Researcher: The target is a UPAR/Ly6 domain-containing protein from Metatheria.

Target sequence: MDKLFLLNLFTFLCLAEGRFLTRQEADKNCNLCTVFHMGFCYTGMKSCAASAGDHCATKNIYVIQNTGEARYHYSKLTCKSNCVNEDMTSKRKRVEILCCREQHYCNMPFGSKIPAS

Starting minibinder: LPPERRREIIISIEIHKILIIAVIEEGIRQLRRGGLSKRQRREIIRQTRRAVRTLLRTIIRFLRELA

This is the structural model for those sequences.
Amino acid sequence: MDKLFLLNLFTFLCLAEGRFLTRQEADKNCNLCTVFHMGFCYTGMKSCAASAGDHCATKNIYVIQNTGEARYHYSKLTCKSNCVNEDMTSKRKRVEILCCREQHYCNMPFGSKIPAS
Amino acid sequence: LPPERRREIIISIEIHKILIIAVIEEGIRQLRRGGLSKRQRREIIRQTRRAVRTLLRTIIRFLRELA
Repeated sequence: MDKLFLLNLFTFLCLAEGRFLTRQEADKNCNLCTVFHMGFCYTGMKSCAASAGDHCATKNIYVIQNTGEARYHYSKLTCKSNCVNEDMTSKRKRVEILCCREQHYCNMPFGSKIPAS
Repeated sequence: LPPERRREIIISIEIHKILIIAVIEEGIRQLRRGGLSKRQRREIIRQTRRAVRTLLRTIIRFLRELA
């Protein structure tokens, strides 16, 4: 009887610890900036909360030159639902979306470094 | 001034002009959202004005380097 009770209690404690280990449910704090360029946010750096399953996103915007080369223009830093890494090019613009969730504020271009070297 | 440096400065000026437009457009977009108090509206306008001023100062520094 005591052994079965202890097993049931241990099972409940493991489930409770799983709930407190809210790895998938824990919010991440992300950078929020509409116009980020060369280490500075021209619209005032803020933060947002990415709920469980959401990501911090870096949106890099490039201008397509007449030579066909993309020249970096600026970044947008946000929280984003259903974030998927993307790289889309139209006639005059390339947009790159980079998703991360490993750490709080992971959507900071590392010391003004363009991700994807 | 080396021609390569001159060209990079001209390109940088053009990029900063486009950044000013992006900052203004964001300020307008924020002001068009509902539920803003008068204080919140004033703060958006102040922030936008400061950002534009900073970008203009940067452009002026580049123009001085071309001179």

All structures and binding effects here are computed predictions, not experimental measurements.

The first trial is L55->W, in the binder's second helix, where leucine rests against target Y42. Is this variant predicted to bind the target worse?

Modeller: Yes, worse. With tryptophan there, the binder has no reliable placement on the target. The double ring may be too bulky for the space beside Y42. The starting design remains the baseline.

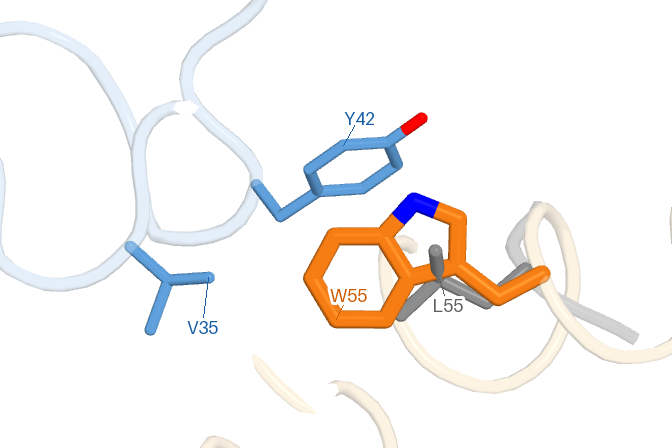
L55->W overlaid on the earlier pose near target V35 and Y42, with the old side chain gray, the new one orange and target residues blue. These views use one predicted model apiece and draw its polar contacts as dashes; the description keeps to bonds found in a majority of the models.

Researcher: I15, in the binder's first helix, only grazes target H37, R71, Y72 and H73. Would I15->H strengthen the binder's grip?

Modeller: No, it weakens the predicted grip, and the binding position becomes uncertain. Perhaps a flat, polar ring suits this spot less well than a branched hydrocarbon, even though the original contacts are light. I15 stays.

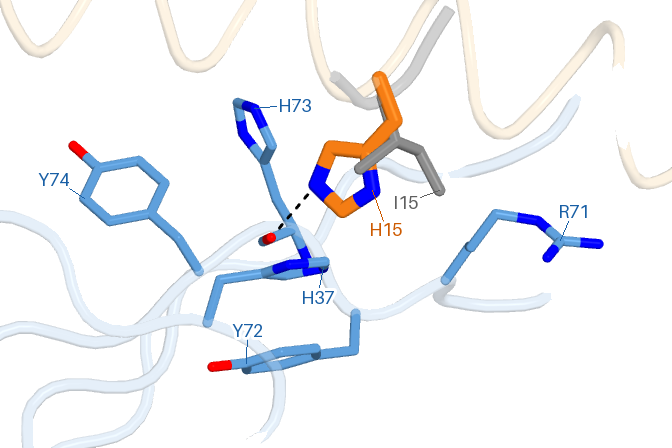
I15->H with target H37, R71, Y72, H73 and Y74.

Researcher: Binder A51, in the second helix, sits against target Y42. Any binding penalty from A51->F?

Modeller: Yes, a predicted penalty, and no dependable arrangement of the complex emerges. If a methyl group already reaches Y42, a phenyl ring probably crowds it. The baseline is unchanged.

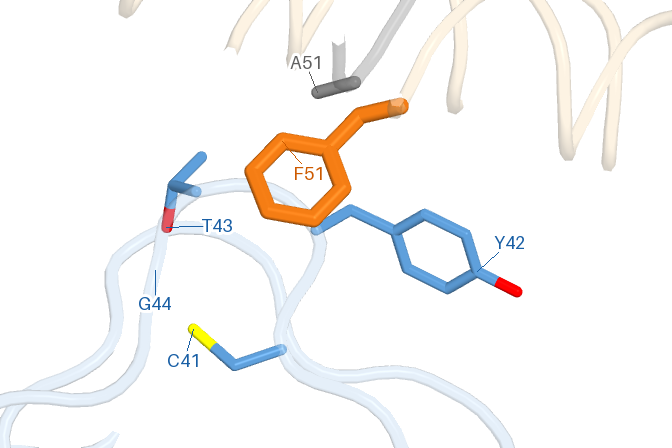
A51->F with target C41, Y42, T43 and G44.

Researcher: A51->G removes that same methyl from beside target Y42. Does it strengthen binding?

Modeller: Yes, it strengthens modelled binding. Glycine hardly meets Y42, while binder Q47 gains contact with target G44 and gives up a hydrogen bond to the backbone of target T43. Glycine usually costs a helix some stability, but here the missing side chain may let the helix settle more comfortably against the loop. A51->G enters the baseline.

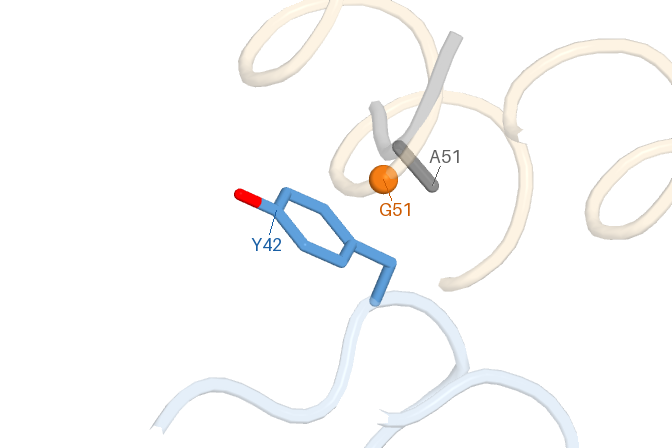
A51->G beside target Y42.

Researcher: L55->M replaces the binder leucine that leans on target Y42. Relative to the new baseline, would it be expected to raise or lower binding?

Modeller: Lower it, most likely, and by a lot. The binder can no longer be placed with confidence. Methionine is hydrophobic and similar in size, but unbranched and more flexible, which suggests that leucine's shape matters. L55 is kept.

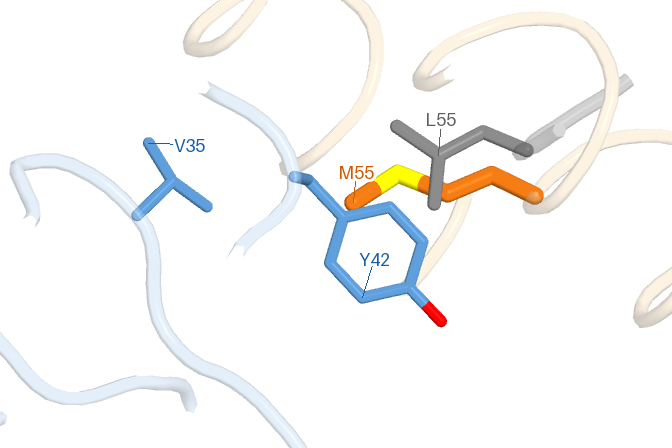
L55->M with target V35 and Y42.

Researcher: Its neighbour in the binder, T54, also contacts target Y42. Is the T54->R variant going to bind worse?

Modeller: No, it is predicted to bind better. Arginine lies against both F40 and Y42 of the target, and binder L19 picks up a contact with target H73. The likely advantage is reach: a long side chain with a flat, charged tip can run along aromatic rings that short threonine cannot span. T54->R is carried forward with A51->G.

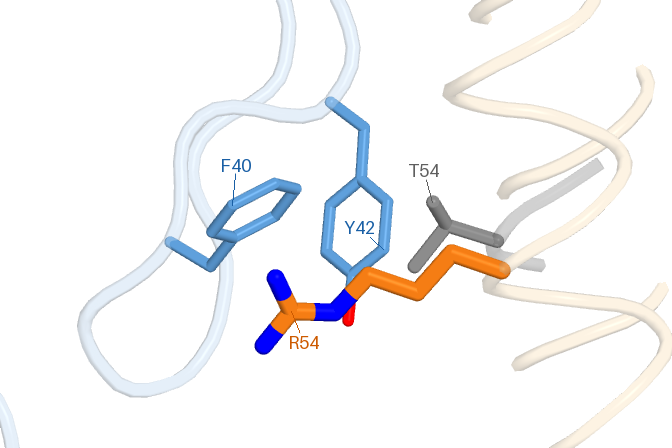
T54->R with target F40 and Y42.

Researcher: Binder G51 makes only glancing contact with target Y42. Would G51->L tighten the grip?

Modeller: No, the computed grip is far weaker, and there is no trustworthy pose to inspect. Leucine presumably takes up room that the target loop needs, so a lightly touching position need not be a cavity waiting to be filled. Glycine stays.

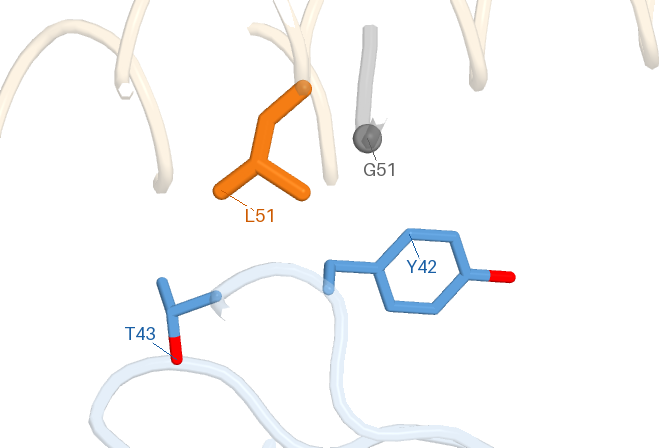
G51->L with target Y42 and T43.

Researcher: In the binder's first helix, L19 nestles against target H37, H73 and Y74. Is there a binding penalty from L19->Q?

Modeller: Yes, a large one is predicted, with the binder's position left unresolved. Glutamine would put a polar amide among those rings, where it may shed water without finding hydrogen bonds to compensate. The baseline keeps L19.

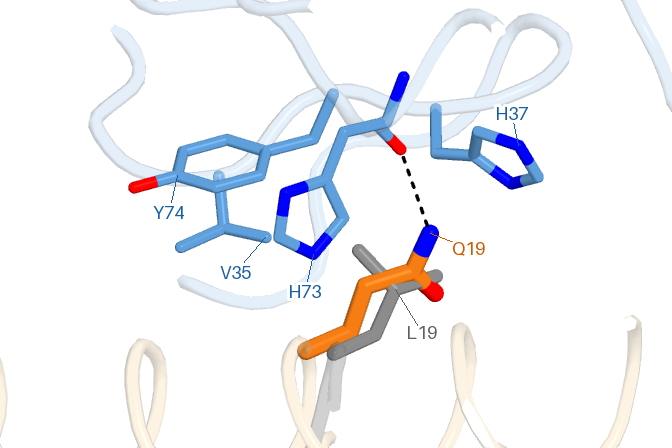
L19->Q with target V35, H37, H73 and Y74.

Researcher: L55->F puts an aromatic ring where the binder's leucine meets target Y42. Does that strengthen binding?

Modeller: No, predicted binding gets much weaker, and no convincing docked arrangement remains. Aromatic rings can pair well with tyrosine, but only with suitable spacing and angles, which this helix position may not offer. The edit is dropped.

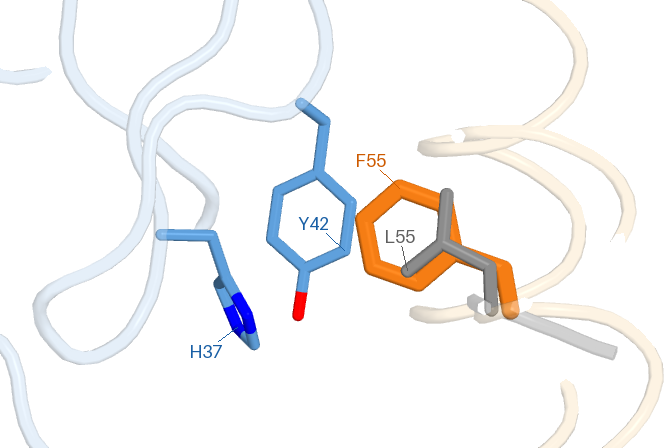
L55->F with target H37 and Y42.

Researcher: A22, in the binder's first helix, just brushes target V35. Would A22->L be expected to raise or lower binding against the baseline?

Modeller: Raise it, most likely, and substantially. Leucine reaches target Y74. Further along the helix, binder S12 gains a hydrogen bond to target R71, and binder I15 now presses against target H73. The larger hydrophobic side chain plausibly fills unused space and helps seat the helix along this strand. A22->L joins A51->G+T54->R in the baseline.

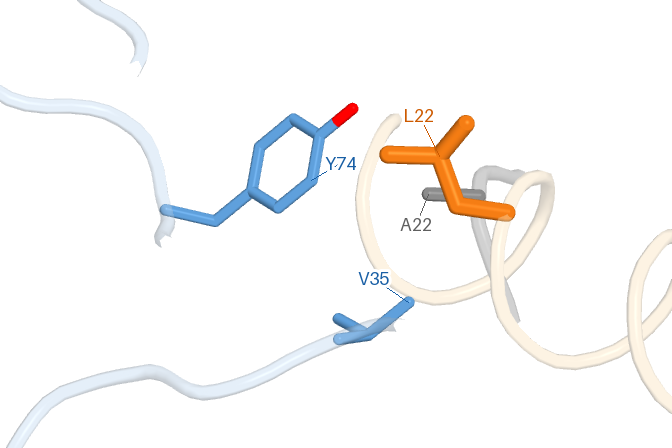
A22->L with target V35 and Y74.

Researcher: Binder Q30, also in the first helix, has a marginal contact with target K46. Is the Q30->E variant going to bind worse?

Modeller: No, about equally in the prediction. Glutamate does form a salt bridge with K46, but the attraction may be offset by the cost of drawing both charges away from water. The baseline retains Q30.

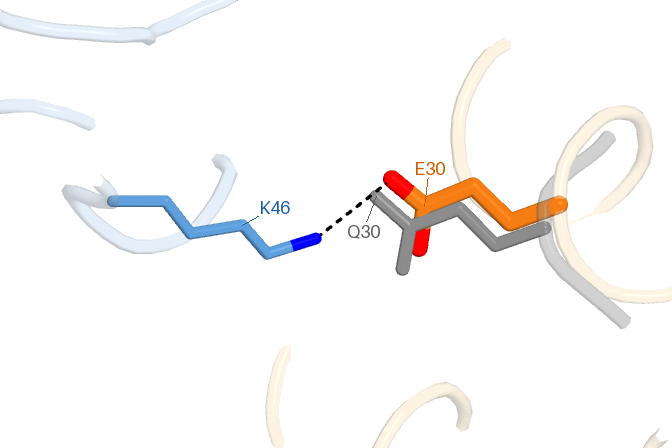
Q30->E beside target K46.

Researcher: Binder L22 now rests on target Y74. Would L22->R strengthen the binder's hold?

Modeller: No, it weakens the modelled hold. Arginine still meets Y74, but the hydrogen bond from binder S12 to target R71 disappears. A compact, nonpolar side chain seems to seat the helix better here than a long, charged one. L22 stays.

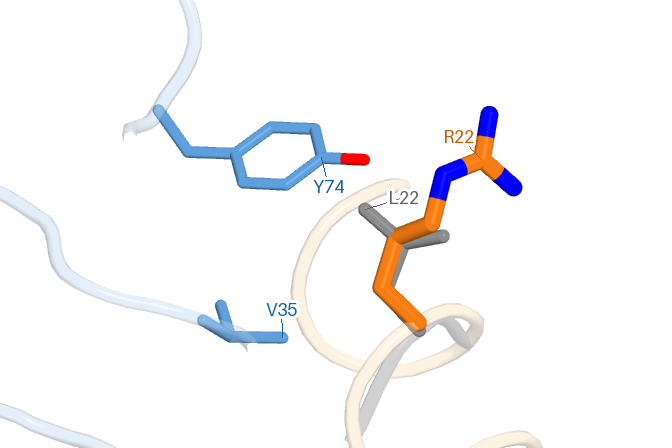
L22->R with target V35 and Y74.

Researcher: Binder R54 spans target F40 and Y42. Any binding penalty from R54->W?

Modeller: Yes, a penalty is expected. Tryptophan touches the same two rings, but the binder's first helix loses contacts: S12 no longer hydrogen bonds to target R71, and I15 and L19 ease away from target H73. The rigid, bulky side chain may tilt the binder, so the cost appears elsewhere in the interface. R54 is retained.

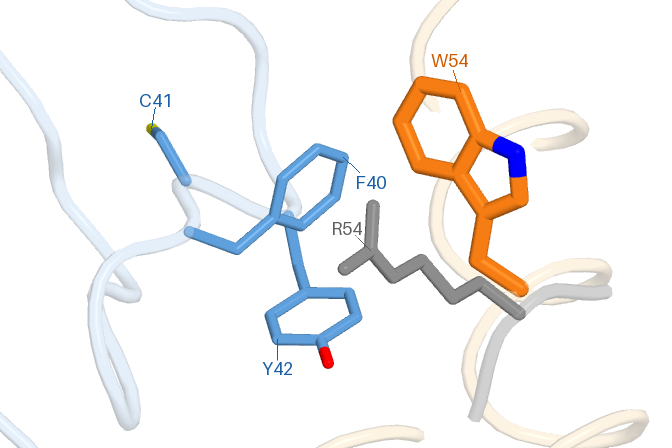
R54->W with target F40, C41 and Y42.

Researcher: L55->V shortens the binder side chain lying against target Y42. Does it strengthen binding?

Modeller: No, computed binding gets far weaker. Valine still contacts Y42, so the contacts alone don't explain the drop. Its shorter reach and its branch next to the backbone, which helices tolerate less well, could both contribute. Leucine remains in the baseline.

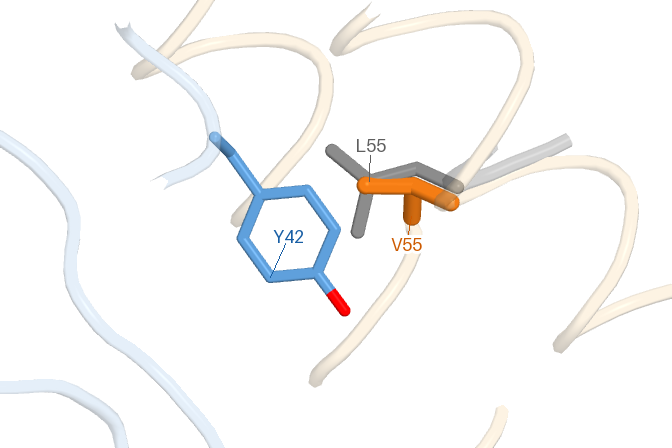
L55->V beside target Y42.

Researcher: G51->M adds a flexible side chain where the binder only skims target Y42. Compared with the baseline, should that raise or lower binding?

Modeller: Lower it sharply, according to the prediction. Methionine gains contacts with target F40 and Y42, but binder V23 loses target T43, and binder Q47 loses target T43 and G44. It appears to act as a wedge, making its own contacts while holding other residues off the loop. G51 stays.

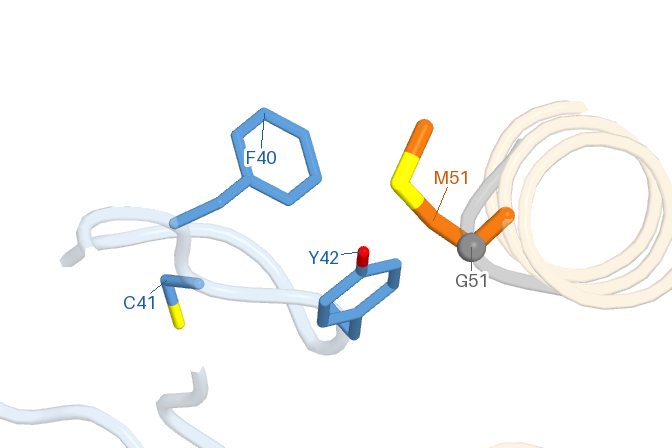
G51->M with target F40, C41 and Y42.

Researcher: L19->F enlarges the binder residue that meets target H37, H73 and Y74. Is this variant going to bind worse?

Modeller: Yes, it is modelled as worse. Phenylalanine keeps those partners and adds target V35, which binder L22 now touches too. However, target R71 loses its hydrogen bond with binder S12 and its contact with binder I15. The ring probably fits only by shifting that part of the helix. The baseline does not change.

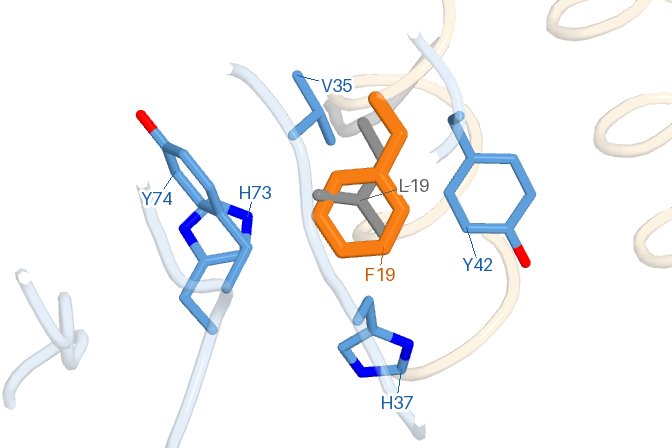
L19->F with target V35, H37, Y42, H73 and Y74.

Researcher: E26, in the binder's first helix, lies against target T34 and T43. Would E26->R improve the grip?

Modeller: No, it greatly weakens the predicted grip. Arginine still touches both threonines, but brings a positive charge close to target K46. The hydrogen bond between binder S12 and target R71 goes, as does the contact between binder V23 and target T43. Repulsion from the lysine is a likely cause. E26 is kept.

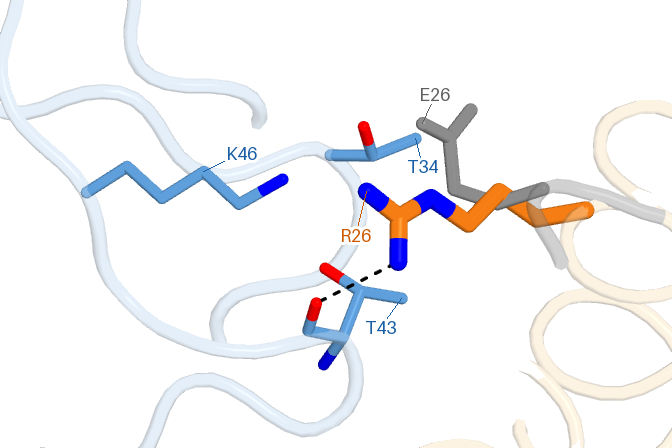
E26->R with target T34, T43 and K46.

Researcher: L19->V puts a smaller residue where the binder's leucine touches target H37, H73 and Y74. Does it carry a binding penalty?

Modeller: Yes, a heavy predicted penalty. Of those partners, valine keeps only H37. Binder H16 gains contact with target H37, but binder S12 loses its hydrogen bond to target R71, and binder V23 parts from target T43. Valine looks too short to bridge the loop and the strand, so being hydrophobic is apparently not enough. L19 stays.

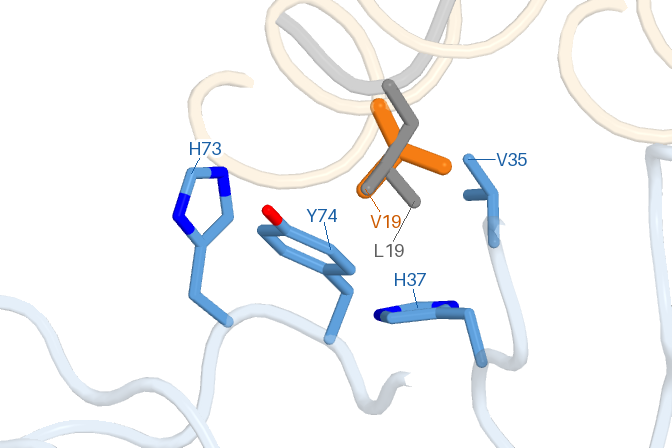
L19->V with target V35, H37, H73 and Y74.

Researcher: Which design comes out best overall?

Modeller: The one carrying A22->L+A51->G+T54->R. It is predicted to bind far better than the start, and its interface is modelled with confidence.

Final sequence: LPPERRREIIISIEIHKILIILVIEEGIRQLRRGGLSKRQRREIIRQTRRGVRRLLRTIIRFLRELA

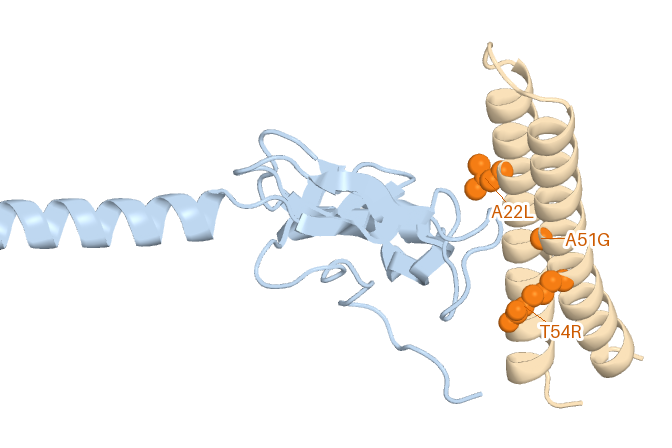
The whole final complex, with the target pale blue, the binder pale orange and the side chains that differ from the start as orange spheres.

Researcher: What does this target want from a binder?

Modeller: The predictions favor two helices covering neighbouring patches. The first follows the target strand from R71 to Y74. Target R71 takes a salt bridge from binder E8, a hydrogen bond from S12 and contacts from I11 and I15. Binder I15, I18 and L19 gather around target H73, with I15 adding a backbone hydrogen bond. Leucine is favored at binder positions 19 and 22, both reaching target Y74, and isoleucine is preferred to histidine at 15.

The other patch is made of target loops. Binder V23 meets target V35, Y42 and T43, binder E26 meets target T34 and T43, and binder Q47 meets target T43 and G44. Around target Y42, the predictions favor glycine at binder position 51, apparently for clearance, arginine at 54 to reach target F40 as well, and leucine at 55.

They disfavor bulk at binder position 51, aromatic replacements at 19, 54 or 55, a polar or shorter residue at 19, and arginine at 22 or 26. Even methionine or valine at 55 is costly, while a salt bridge from position 30 to target K46 brings no predicted gain.